Researcher: The site mixes acidic side chains with hydrophobic patches across strands and loops, so a binder must cover the greasy parts without leaving buried polar groups unpaired. The target is a cyclic nucleotide-binding domain-containing protein from Actinomycetota, and the binder is a nanobody, numbered sequentially rather than by an antibody scheme.

Target: MANKKAYLEHLRNVSLFQGCSTKELEKIAKASDEITMSAGTLIVDQGQTGREAFIVLEGTVLVKRNGKKVGSFGPGTVVGELSLLDHGPRTATVICETDCDLLLLDQRHFIGVIDDVPALAHKLLAALAGRIRDLDRQNFG

Starting nanobody: QVQLQESGGGLVQAGGSLRLSCAASGSIISGGHVGWYRQAPGKQREFVAISLSGSTNYAGSVKGRFTISRDNAKNTVYLQMNSLEPEDTAVYYCNVPTSRGDYWGQGTQVTVSA

Modeller: All structures and binding effects here are computed, not measured at the bench. Initially, the binder's CDR2 hydrogen-bonds to target E52, L42 and I43, its CDR3 meets target E34, and its framework reaches target S38 through D45. Each candidate is compared with the baseline, the best design so far.

Researcher: What about I to V at position 28, V to A at 34 and N to D at 57?

Modeller: Predicted affinity is far lower, with no reliable bound arrangement. The CDR1 positions, 28 and 34, had no lasting target contact, whereas N57 in CDR2 hydrogen-bonded to the backbone of target L42 and I43. Aspartate lacks asparagine's side-chain donor, making it a suspect, though this candidate cannot separate the substitutions.

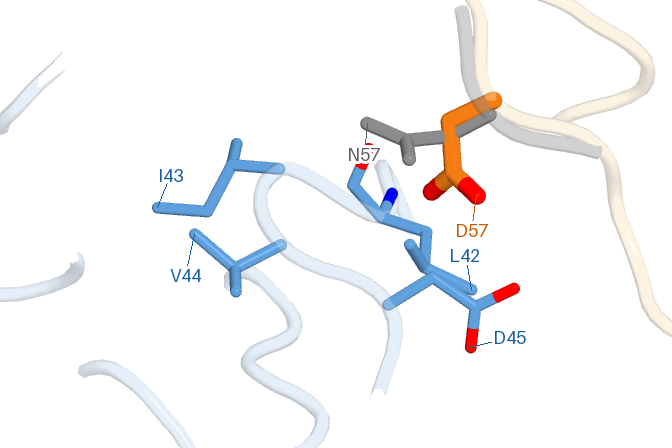
N to D at binder position 57, overlaid on the baseline pose near target L42, I43 and D45, with the old side chain gray, the new orange and target residues blue. These views use one predicted model apiece and draw its polar contacts as dashes; the description keeps to bonds found in a majority of the models.

Researcher: Take L to Y at position 52, G to N at 54 and T to R at 98.

Modeller: That is predicted to bind worse. Binder Y52 extends leucine's contact with target F54 to M37 and E52, N54 keeps a backbone hydrogen bond to target E52, and R98 in CDR3 gains one to target T36. But binder S53 and S55 lose theirs to E52, so the added bulk may displace CDR2.

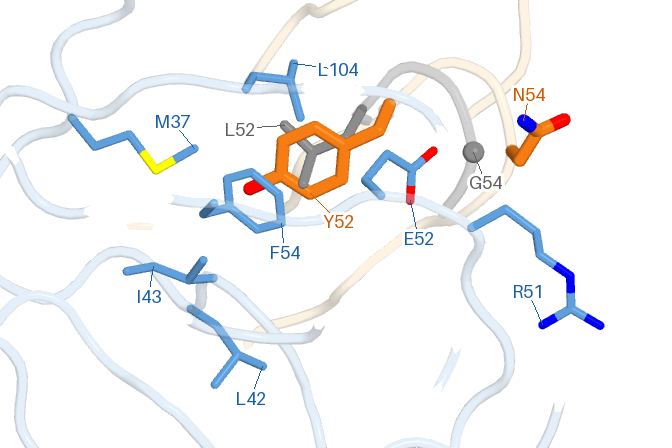
Substitutions at binder positions 52 (L to Y) and 54 (G to N), with target M37, E52 and F54.

Researcher: And S to K at position 53?

Modeller: It comes out ahead in the prediction and becomes the baseline. Serine's backbone hydrogen bond to target E52 goes, and lysine only grazes target D33, E52 and D106. Elsewhere, binder Y37 settles against target S38, and binder I50 against target T41. A positive charge plausibly suits that acidic cluster, although no salt bridge appears.

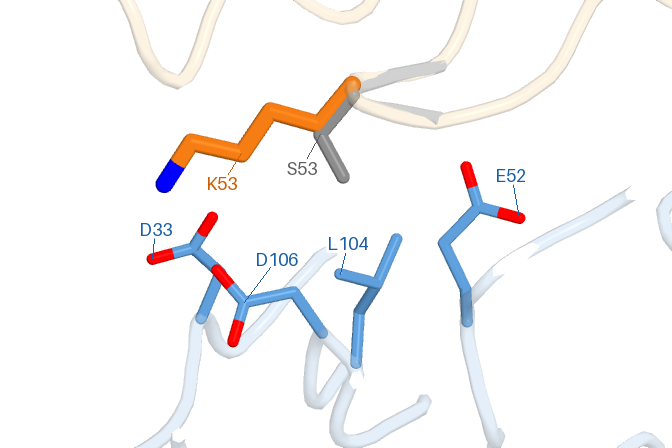
S to K at binder position 53, with target D33, E52 and D106.

Researcher: How about L to Y at position 52, S to Y at 99 and D to S at 102?

Modeller: This is a much poorer predicted binder, and its placement is uncertain. Binder L52 lay against target F54; in CDR3, S99 touched target E34 and D102 skimmed target T36 and S38. The tyrosines may crowd the interface, but there are no dependable new contacts to check.

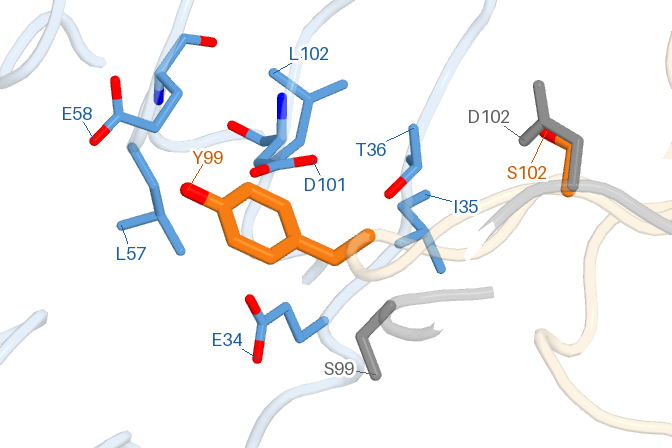
Binder positions 99 (S to Y) and 102 (D to S), overlaid on the baseline pose near target E34, I35 and T36.

Researcher: What follows from N to F at position 57, P to L at 97 and S to T at 99?

Modeller: Together they are predicted to diminish binding sharply, leaving no convincing complex. Phenylalanine cannot supply binder N57's side-chain hydrogen bonding, and leucine replaces the rigid CDR3 proline resting on target T36 and M37. Either could matter, and threonine's effect beside target E34 is unresolved.

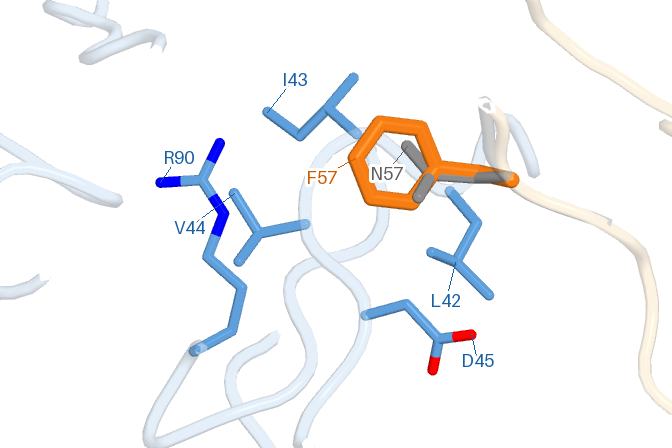
N to F at binder position 57, overlaid on the baseline pose near target L42, I43 and D45.

Researcher: What about P to Y at position 97 alone?

Modeller: It is predicted to bind much worse. Tyrosine touches target I35 and T36, giving up proline's contact with M37. Binder H33 in CDR1 loses its hydrogen bond to target D33, and binder S99 leaves target E34. Proline's compact ring probably holds CDR3 in a shape that fits this strand.

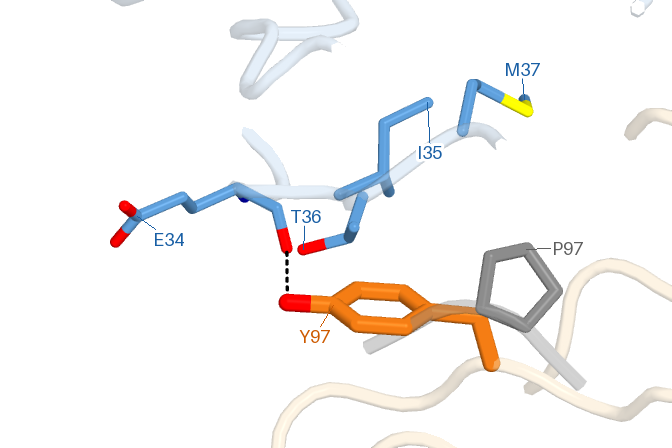
P to Y at binder position 97, with target I35, T36 and M37.

Researcher: Consider Y to W at position 58, T to R at 98 and S to T at 99.

Modeller: Predicted affinity is about the same, so the baseline stays. Binder W58 in CDR2 merely brushes target L42, as tyrosine did. R98 loses threonine's backbone hydrogen bond to target T36, and T99 loosens contact with target E34. These positions seem fairly forgiving.

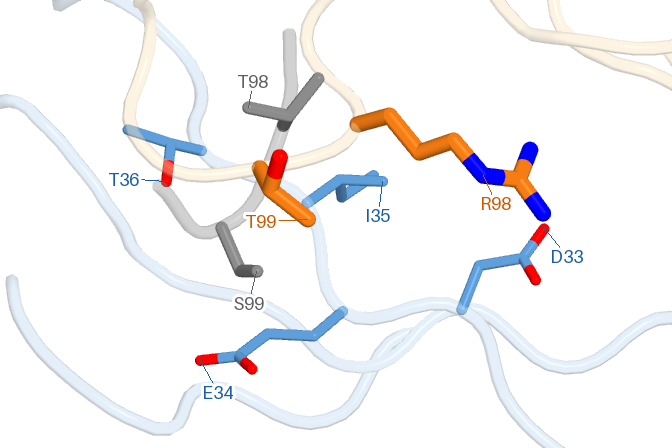
Binder positions 98 (T to R) and 99 (S to T), with target E34, I35 and T36.

Researcher: And L to I at position 52, G to W at 54 and S to V at 99?

Modeller: That candidate comes out behind in the prediction. Binder I52 adds target M37 and I43 to its F54 contact, W54 leans on target R51 and E52 while keeping its backbone bond, and V99 pairs backbones with target E34. However, binder H33's hydrogen bond to target D33 disappears. The extra contacts evidently don't compensate, and no single cause stands out.

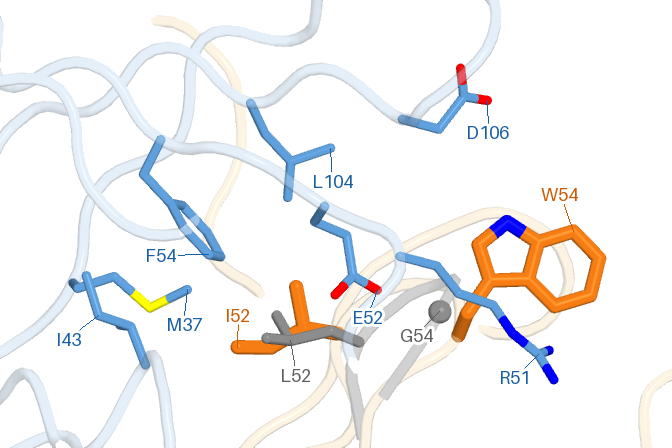
Binder positions 52 (L to I) and 54 (G to W), with target M37, R51, E52 and F54.

Researcher: What does G to R at position 31 do?

Modeller: It leaves predicted binding essentially unchanged and is not kept. Neither residue at this CDR1 position holds a target contact, so the added charge apparently finds no partner.

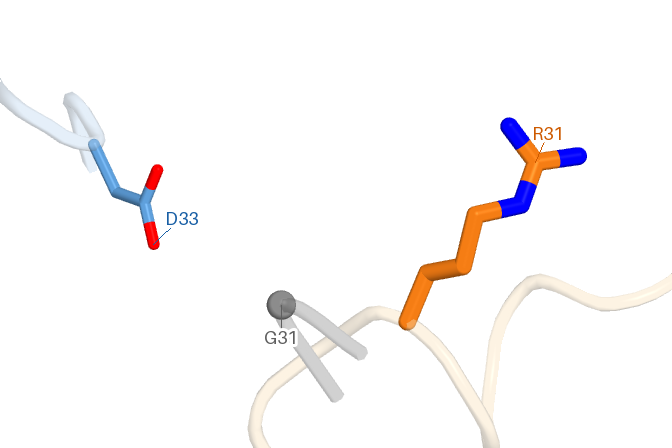
G to R at binder position 31, with target D33.

Researcher: How about G to S at position 54, S to K at 99 and D to T at 102?

Modeller: These are predicted to boost binding, and they join K53 in the baseline. Binder S54 retains glycine's backbone bond to target E52 and adds hydrogen bonds to E52 and the backbone of target R51. K99 stays against target E34 and pairs backbones with it, while T102 sits on target T36, which aspartate only skimmed. Binder K53 now makes a backbone bond to target E52 and a salt bridge with D106. The added hydroxyl and more positive charge may both help, but the credit belongs to the set.

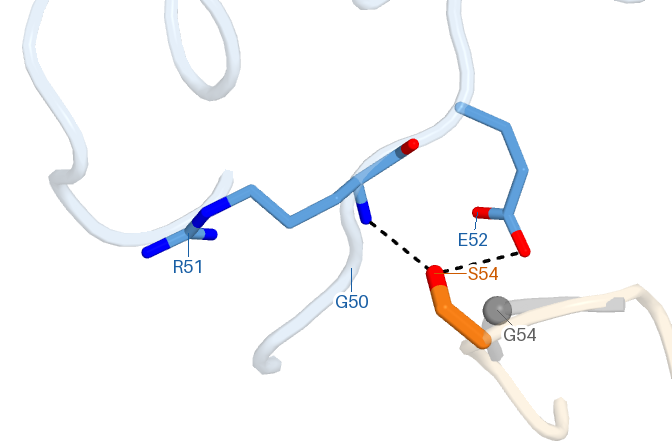
G to S at binder position 54, with target G50, R51 and E52.

Researcher: Take N to I at position 57, T to I at 98 and T to I at 102.

Modeller: The prediction is roughly level, and the baseline stands. Binder I57 trades hydrogen bonds for contact along target L42, I43, V44 and D45. I98 stays peripheral, while I102 reaches beyond target T36 to S38 and D99. Binder Y37, I50 and K53 lose contact with target S38, T41 and L104, respectively, so gains and losses may cancel.

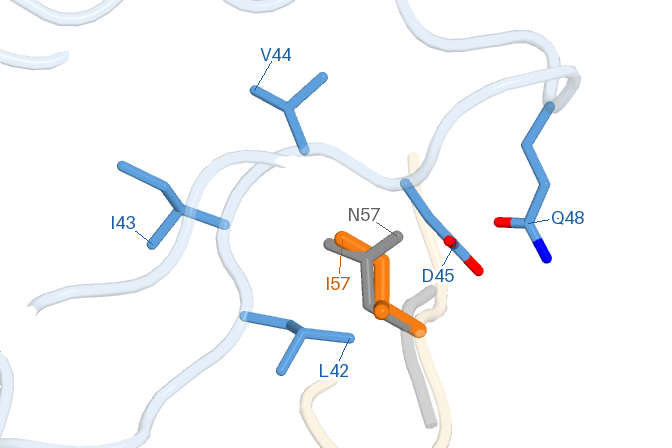
N to I at binder position 57, with target L42, I43, V44 and D45.

Researcher: And N to D at position 57 by itself?

Modeller: Predicted affinity is far lower, and no trustworthy pose emerges. This substitution therefore suffices to disrupt the modelled complex. A carboxylate cannot donate a hydrogen bond to the target backbone at L42 and I43, and may be repelled by target D45. Since isoleucine was tolerated alongside other substitutions, the charge probably matters beyond the missing donor.

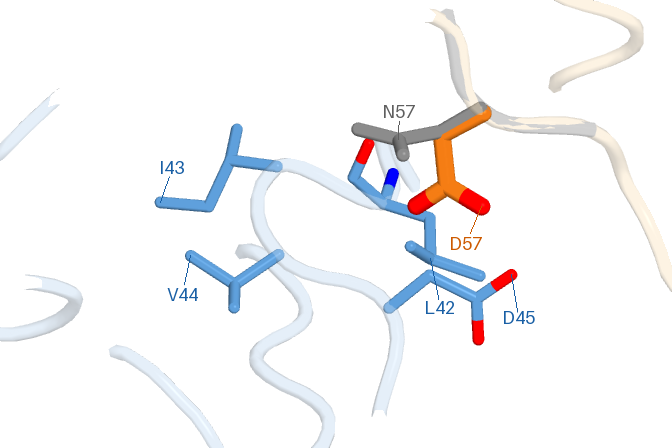
N to D at binder position 57, overlaid on the baseline pose near target L42, I43, V44 and D45.

Researcher: What about S to A at position 55, N to G at 57 and P to A at 97?

Modeller: It falls far behind in the prediction, with no settled binding position. The binder loses the hydroxyl that bonded to target E52, the amide at target L42 and I43, and the ring against target I35 and M37. Their individual costs cannot be separated.

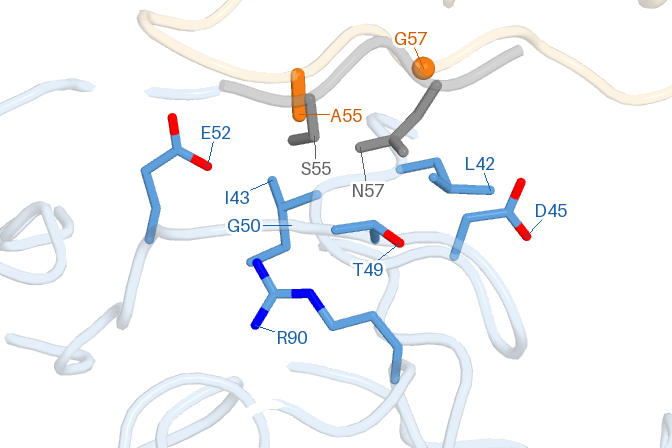
Binder positions 55 (S to A) and 57 (N to G), overlaid on the baseline pose near target L42, I43 and E52.

Researcher: Consider L to K at position 52, S to N at 54 and T to I at 102.

Modeller: The result is a far poorer predicted binder whose docking is unresolved. Lysine brings charge to where leucine met hydrophobic target F54, and asparagine may not reproduce serine's bonds to target R51 and E52. Binder I102, by target T36, was tolerated earlier, so the CDR2 substitutions seem likelier causes.

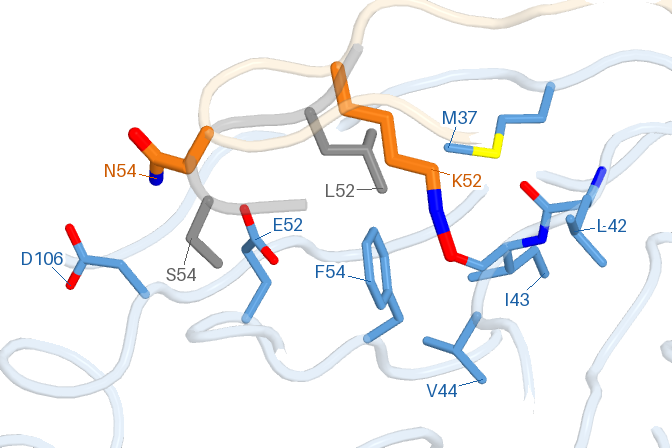
Binder positions 52 (L to K) and 54 (S to N), overlaid on the baseline pose near target M37, E52 and F54.

Researcher: And S to E at position 54, G to Q at 101 and T to G at 102?

Modeller: Predicted binding holds about steady, so these are not adopted. Binder E54 rests against target R51 and keeps only its backbone bond to target E52, while approaching the like charge of target D106. Binder positions 101 and 102 leave target T36, and K53 loses its links to target E52, L104 and D106. The contacts don't explain why this costs so little.

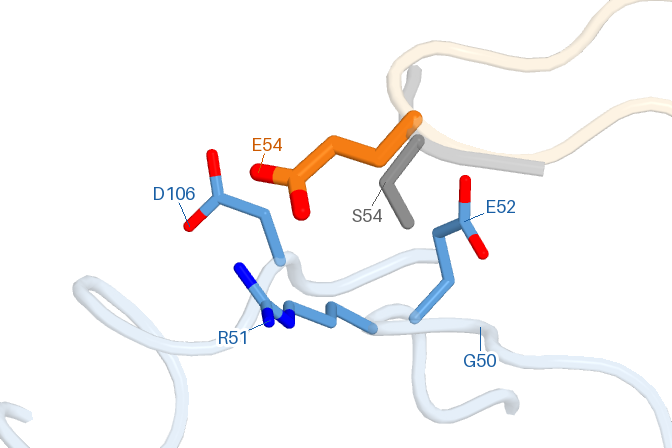
S to E at binder position 54, with target R51, E52 and D106.

Researcher: Which design is best overall?

Modeller: The one carrying S to K at position 53, G to S at 54, S to K at 99 and D to T at 102. It is predicted to bind far better than the start, with a confidently modelled interface.

Final nanobody: QVQLQESGGGLVQAGGSLRLSCAASGSIISGGHVGWYRQAPGKQREFVAISLKSSTNYAGSVKGRFTISRDNAKNTVYLQMNSLEPEDTAVYYCNVPTKRGTYWGQGTQVTVSA

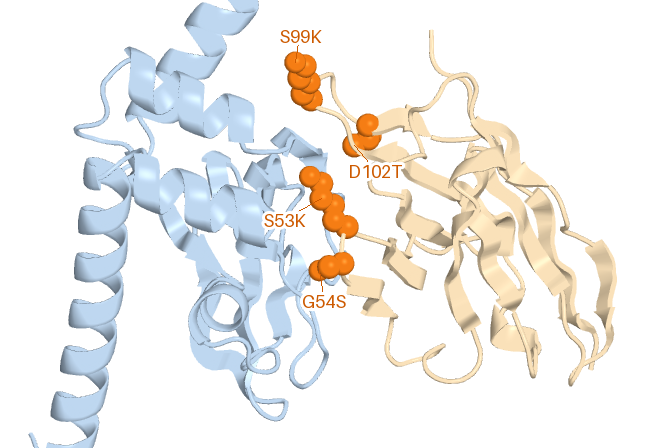
The whole final complex, with the target pale blue, the binder pale orange and side chains that differ from the start as orange spheres.

Researcher: What does this target want from a binder?

Modeller: The predictions favor a CDR2 with lysine at 53, which in the final complex forms salt bridges with target D33 and D106, serines at 54 and 55 bonding to target E52, and leucine at 52 against target F54. Position 57 suits asparagine, although isoleucine is tolerated in combination. In CDR3, they favor proline at 97 against target I35 and M37, with K99 and T102 following the same strand, though neither is shown to be essential. Binder H33, Y37, F47, I50 and K63 complete the interface and were never varied.

The clearest things to avoid are aspartate at 57 and tyrosine at 97. Every candidate replacing binder L52, or putting asparagine or tryptophan at 54, also has lower predicted affinity, though always with other substitutions present.